The target was the HK97 gp10 family phage protein from Streptomyces.

Target sequence: MAARRRRGGGGRRRHPRGGARSSGITVTIEGLPELRQRLEQLPTEVKAACFRALKASGGAIVDGVKGRVKVDSGNLHSSVKARYENNRLRAEIGWWDRDDEYAVWQEFGTKSMPANPSLGPALEEEKQHLPGRLREEIRRAVT

Starting nanobody, numbered sequentially along the chain: EVQLVESGGGLVQAGGSLRLSCVASGITISNHTLAWYRQPPGNERDWVATIWDHFLLIADSVKGRFTVSRDNAKNTLYLQMNSLEPEDTATYYCWDRTNDIWGQGTLVTVSS

Predicted structure:
């Protein structure tokens, strides 16, 4: 599924415009560049450790989103998910479904509604932890 | 046949240095996880250091004193031991974690 929308350019989320279809909103977290660059050359046990750490980070971001969405936003709470590209040591988290389009409005706000961010803060918090997760998982796999 | 053979052990005075070698035969170790362990007399084996690709992990007890390296052209793993203390006295083993193969060990004795 290629539901992810052009947040890759400058990192900015796209929002609905006339004439263009809009989908939900996602964020991306990636493993350390040095590990990503050498991923195919790593021993099997080290690659597996990297994938476990990535999965733990994806789960933590999902949980962080669930703890941040408002109580009456049950659809957002139940539909946030993580998807993984292990061959790129990359995870993508958020909403892909059109029924979740108001997730964009909650994340960034509108003229009449203040922002209530969930994806951004969860991502920023987990960026502080992923290097440690990688180190610990690898340490367990190689000691 | 796959073998790991350690060498470089011996008797050294406290504060001295030694370099241990672990030569692999029957396999190419360049893409393997390799480790050094040591077994002090009468004690369990303790982890010392691990290397994979160009990444290193070193046990806290020897950090700053020991370094590990690999020479892919010689198919050899090294352990450089500096500022040796009597508590470093042990039989030192190399381990190919990827293949689960151990060497026979080399004895290091550090005298006070």

All structures and binding outcomes described here are computational predictions, and none was measured in an assay.

## Mutant 1: position 57

Compared with the reference (the best design so far, initially the starting nanobody), the mutant with L to T at position 57 was predicted to bind far worse. In CDR2, L57 had packed against target R139, whereas the mutant could not be placed on the target with confidence. Threonine is shorter and more polar, and may have covered less of the arginine's aliphatic stem.

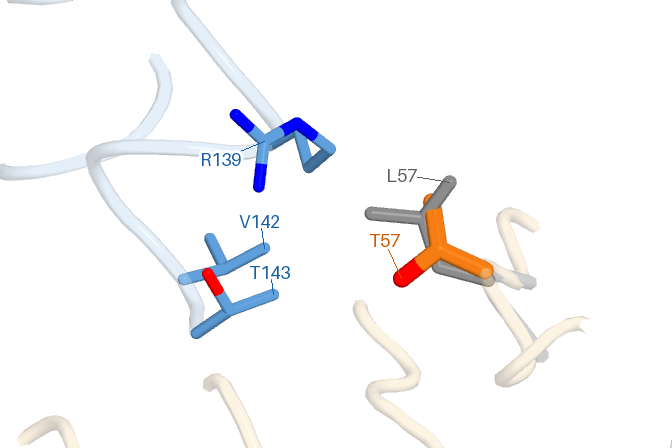
L to T at position 57, overlaid on the reference pose near target R139, V142 and T143, with the old side chain gray, the new one orange and target residues blue. Only one of the repeated predictions is pictured each time, with dashes for its possible hydrogen bonds; the text follows the consensus of the predictions, so the two can differ.

## Mutant 2: position 50

Consider T to I at position 50, which was predicted to weaken binding greatly. T50, in CDR2, had rested against target V142 and hydrogen-bonded to its backbone. No reliable binding mode emerged with isoleucine, which lacks the hydroxyl for that bond and adds bulk.

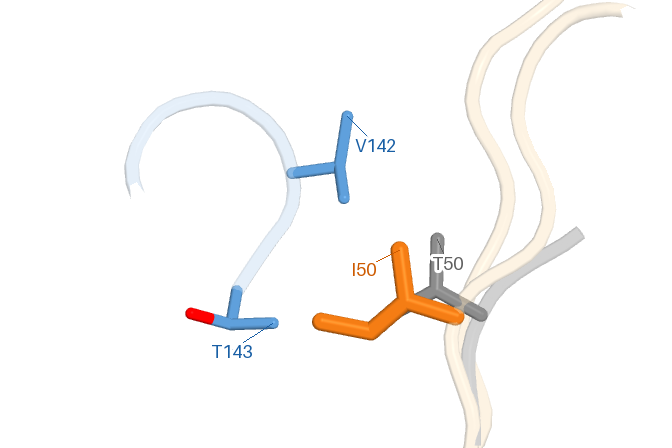
T to I at position 50, overlaid on the reference pose beside target V142 and T143.

## Mutant 3: position 57

We turn to L to P at position 57. It severely hurt predicted binding. Leucine's contact with target R139 gave way to an uncertain placement of the binder. Proline offers little reach and restricts the backbone, so it may have both lost the packing and distorted CDR2.

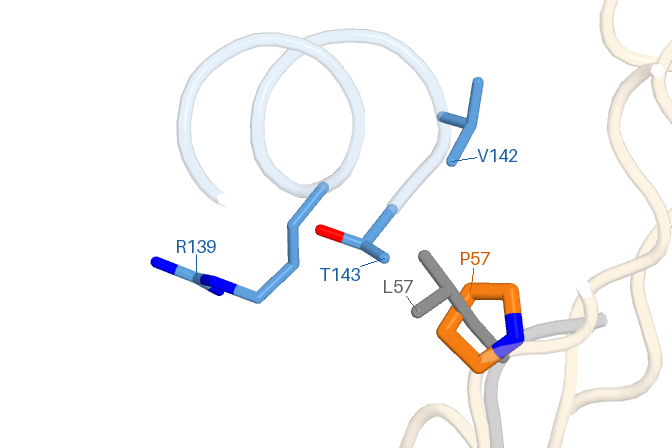
L to P at position 57, overlaid on the reference pose near target R139, V142 and T143.

## Mutant 4: position 97

Against the reference, R to N at position 97 gave worse predicted binding. R97, in CDR3, had hydrogen-bonded to the backbone of target A141, and the mutant's orientation was unresolved. Asparagine can also donate hydrogen bonds, but it may have been too short, and it lacks a positive charge to complement the nearby target E45.

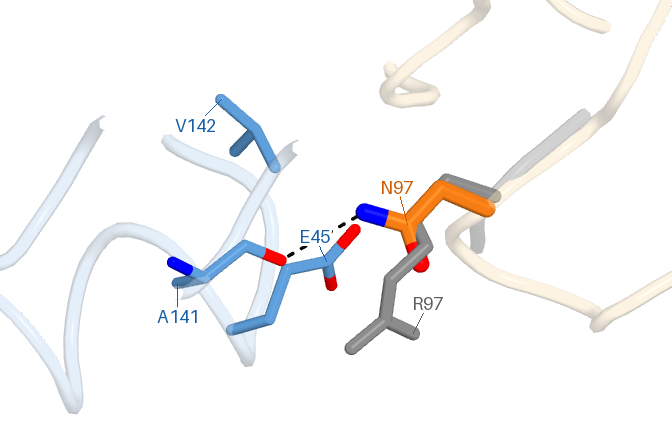
R to N at position 97, with target E45, A141 and V142.

## Mutant 5: position 33

The next mutation was T to W at position 33, which lowered predicted binding sharply. In CDR1, T33 had hydrogen-bonded to target E45 while touching V142. The tryptophan mutant yielded no dependable model of the complex. Its large ring probably could not fit where a small hydroxyl-bearing side chain had served both neighbours.

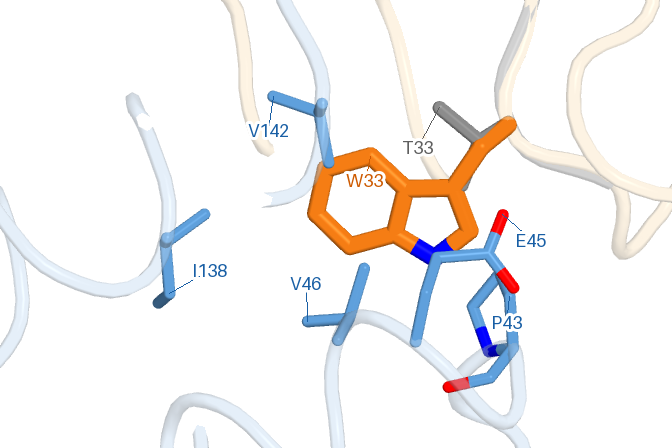
T to W at position 33, overlaid on the reference pose among target P43, E45, V46, I138 and V142.

## Mutant 6: position 57

Position 57 was changed again, from L to F. This was predicted to hurt binding, though less than threonine or proline had. No well-defined arrangement replaced the packing of L57 on target R139. Phenylalanine may have preserved some hydrophobic contact while fitting less well than the branched leucine.

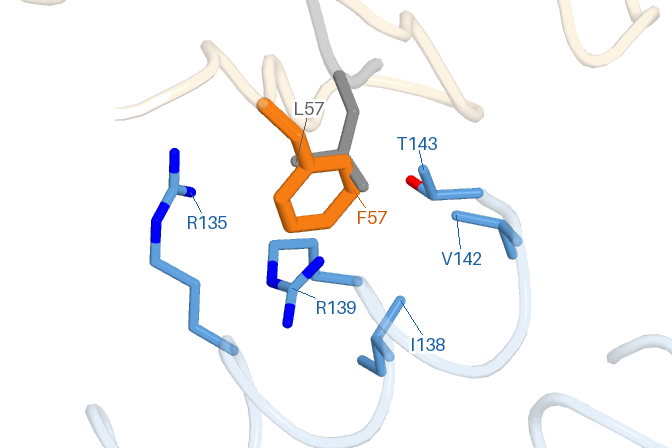
L to F at position 57, with target R135, I138, R139, V142 and T143.

## Mutant 7: position 52

Relative to the reference, W to Y at position 52 was predicted to be far worse. W52, in CDR2, had lain against a hydrophobic patch formed by target P43, V46, I138 and V142. With tyrosine, the position of the binder became uncertain. The ring remained aromatic, but its hydroxyl may have been costly to bury among these nonpolar residues.

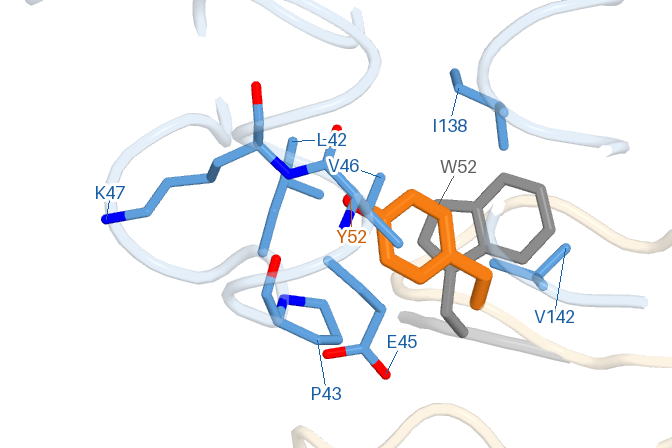
W to Y at position 52, overlaid on the reference pose near target L42, P43, V46, I138 and V142.

## Mutant 8: position 56

Consider L to T at position 56, which improved predicted binding. Neither side chain made a persistent contact with the target from this CDR2 position, although binder R97 gained packing against target E45. The local contacts did not explain the improvement, and an indirect effect on loop shape was only a possibility. This mutant became the reference.

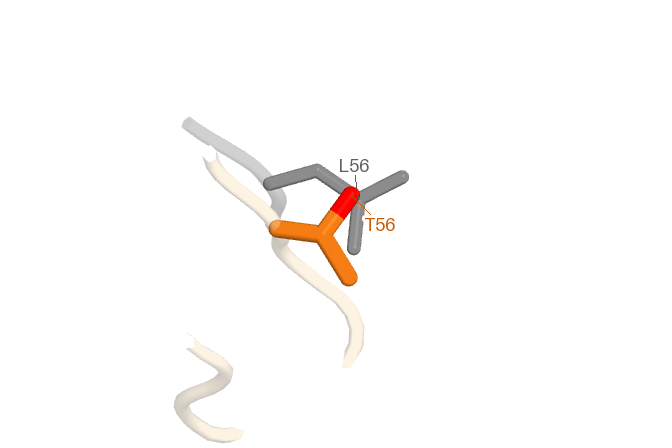
L to T at position 56, with no target residue close enough to be drawn.

## Mutant 9: position 54

We next examine H to E at position 54. It was predicted to hurt binding greatly. In the reference, H54 of CDR2 packed against target R38, but the mutant had no convincing bound orientation. Glutamate might have been expected to suit an arginine. However, it removed the ring and placed a negative charge near both binder D53 and target E34, which may have been repulsive.

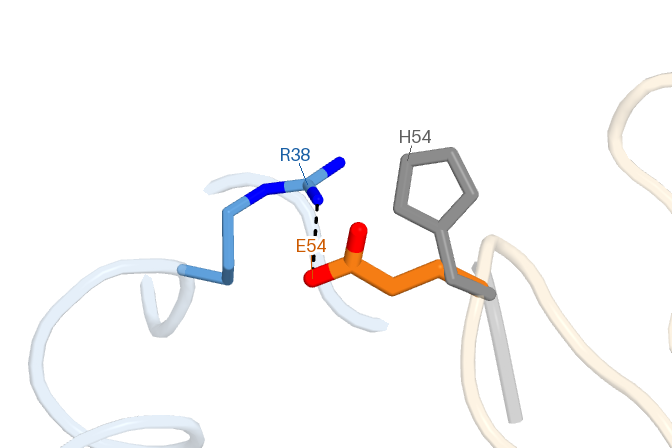
H to E at position 54, beside target R38.

## Mutant 10: position 50

Compared with the reference, T to S at position 50 was predicted to bind better. Like threonine, serine packed against target V142 and hydrogen-bonded to its backbone, and binder W95 in CDR3 gained contact with target T143. Together with the isoleucine result, this suggested that the site favored a small side chain with a hydroxyl. Removing the methyl group may have let the end of the target chain settle closer. The mutation was carried forward alongside T56.

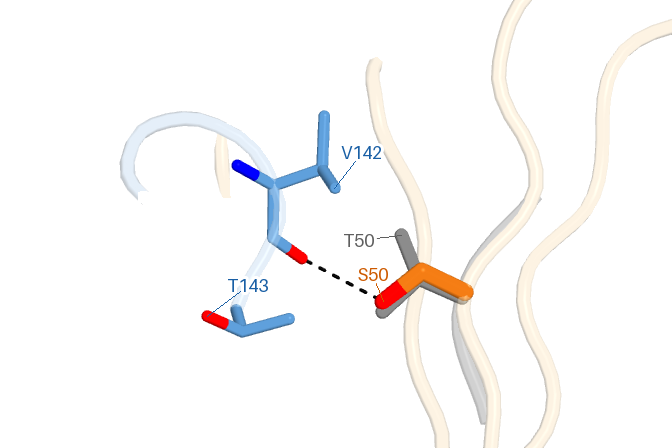
T to S at position 50, beside target V142 and T143.

## Mutant 11: position 53

The following mutation was D to W at position 53, which worsened predicted binding by a large margin. D53, in CDR2, had formed a salt bridge with target R38. Tryptophan instead packed against R38 and Q41 and hydrogen-bonded to Q41, while binder F55 lost contact with target L42. The new contacts apparently did not compensate for the lost charge pair and the disturbed packing.

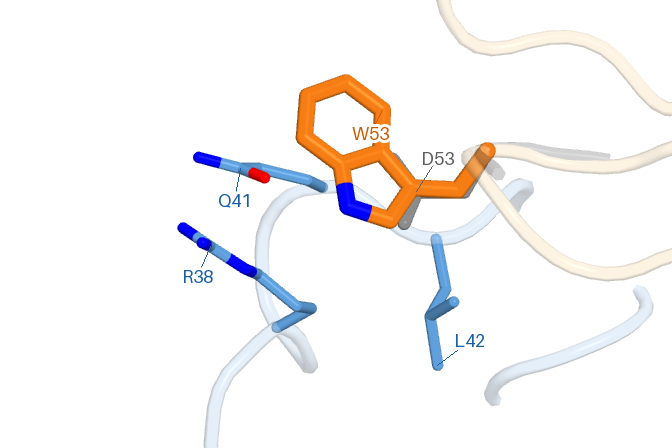
D to W at position 53, with target R38, Q41 and L42.

## Mutant 12: position 57

We return to position 57, with L to K. It strongly impaired predicted binding. Where leucine had leaned on target R139, the lysine mutant could not be positioned reliably, perhaps because the two positive charges repelled each other. Taken together, the substitutions here suggested a need for both the nonpolar character and the shape of leucine.

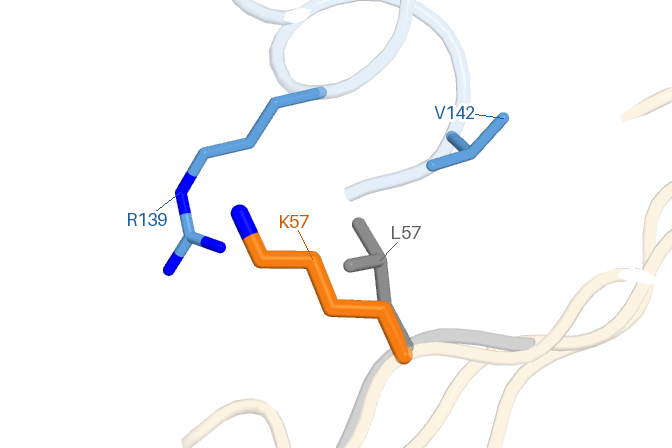
L to K at position 57, overlaid on the reference pose near target R139 and V142.

## Mutant 13: position 52

Against the reference, W to I at position 52 gave far worse predicted binding. Isoleucine kept the contact with target P43 but lost those with V46, I138 and V142. Binder T33 also lost its hydrogen bond to E45, and S50 lost both its bond and its packing with V142. New packing appeared between binder W47 and target R139, binder D53 and target R38, and binder F55 and target R135. The smaller side chain seemed unable to span the patch, allowing the binder to shift.

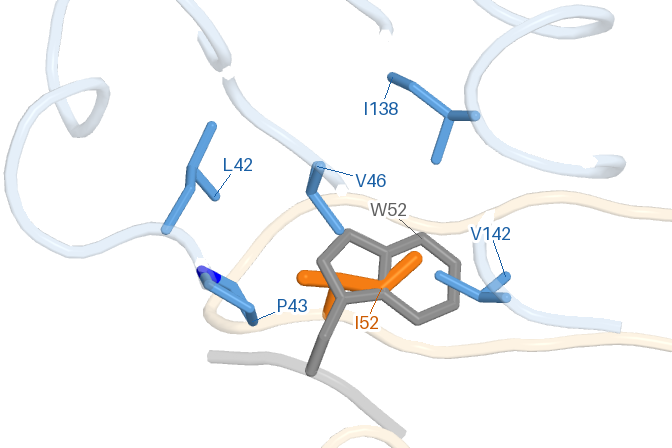
W to I at position 52, with target L42, P43, V46, I138 and V142.

## Mutant 14: position 98

Consider T to S at position 98, which left predicted binding about the same. This CDR3 residue kept its hydrogen bond to target E45 but no longer packed against it, suggesting that the methyl group contributed little. The reference retained T98.

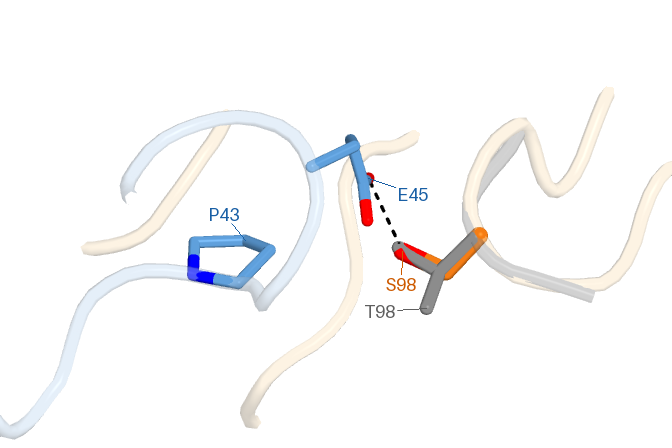
T to S at position 98, with target P43 and E45.

## Mutant 15: position 52

We turn to W to F at position 52. It made little difference to predicted binding. Phenylalanine preserved the contacts with target P43, V46, I138 and V142 and added L42, while binder L57 gained contact with V142. Set beside tyrosine and isoleucine, this suggested that the patch needed a broad aromatic surface without a hydroxyl. The reference retained W52.

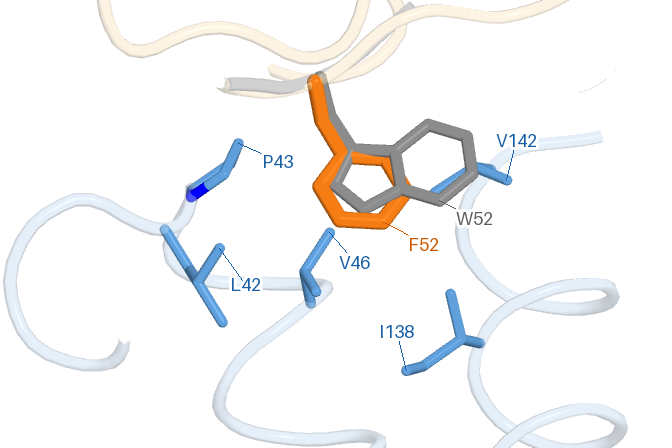
W to F at position 52, with target L42, P43, V46, I138 and V142.

## Final design and target preferences

The best design was mutant 10, which combined L to T at position 56 with T to S at position 50. It was predicted to bind far better than the starting nanobody, and its interface was modelled with moderate confidence.

Final sequence: EVQLVESGGGLVQAGGSLRLSCVASGITISNHTLAWYRQPPGNERDWVASIWDHFTLIADSVKGRFTVSRDNAKNTLYLQMNSLEPEDTATYYCWDRTNDIWGQGTLVTVSS

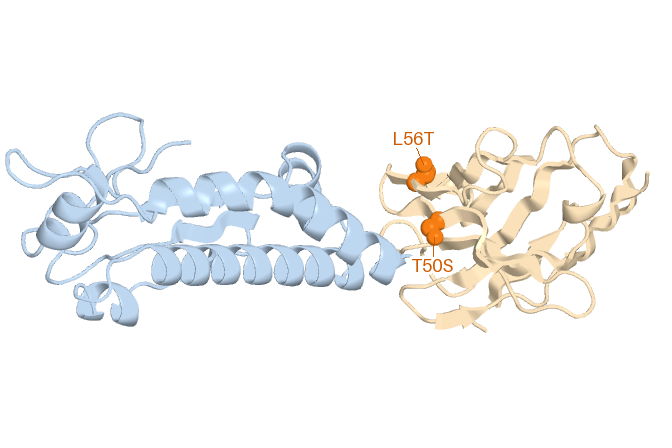
The final complex, with the target pale blue, the binder pale orange and the side chains that differ from the start as orange spheres.

The predictions favored an aromatic residue, tryptophan or phenylalanine, at binder position 52 to cover target P43, V46, I138 and V142. Around it, they favored small hydroxyl-bearing residues: serine at 50 for the V142 backbone, threonine at 33 for E45, and threonine or serine at 98, also for E45. Target R38 was best served by aspartate at 53 and histidine at 54, R139 by leucine at 57, and the A141 backbone by arginine at 97. Threonine was preferred to leucine at 56, despite making no lasting contact.

Other modelled contacts were not tested by mutation. Binder F55 packed against target E34, L35 and L42. At target T143, W95 and framework residue W47 provided packing, and framework residue Y37 hydrogen-bonded to the backbone.

The predictions disfavored added bulk at 33 and 50, tyrosine or isoleucine at 52, loss of the salt bridge at 53, an acidic residue at 54, a shorter side chain such as asparagine at 97, and every replacement tried for leucine at 57.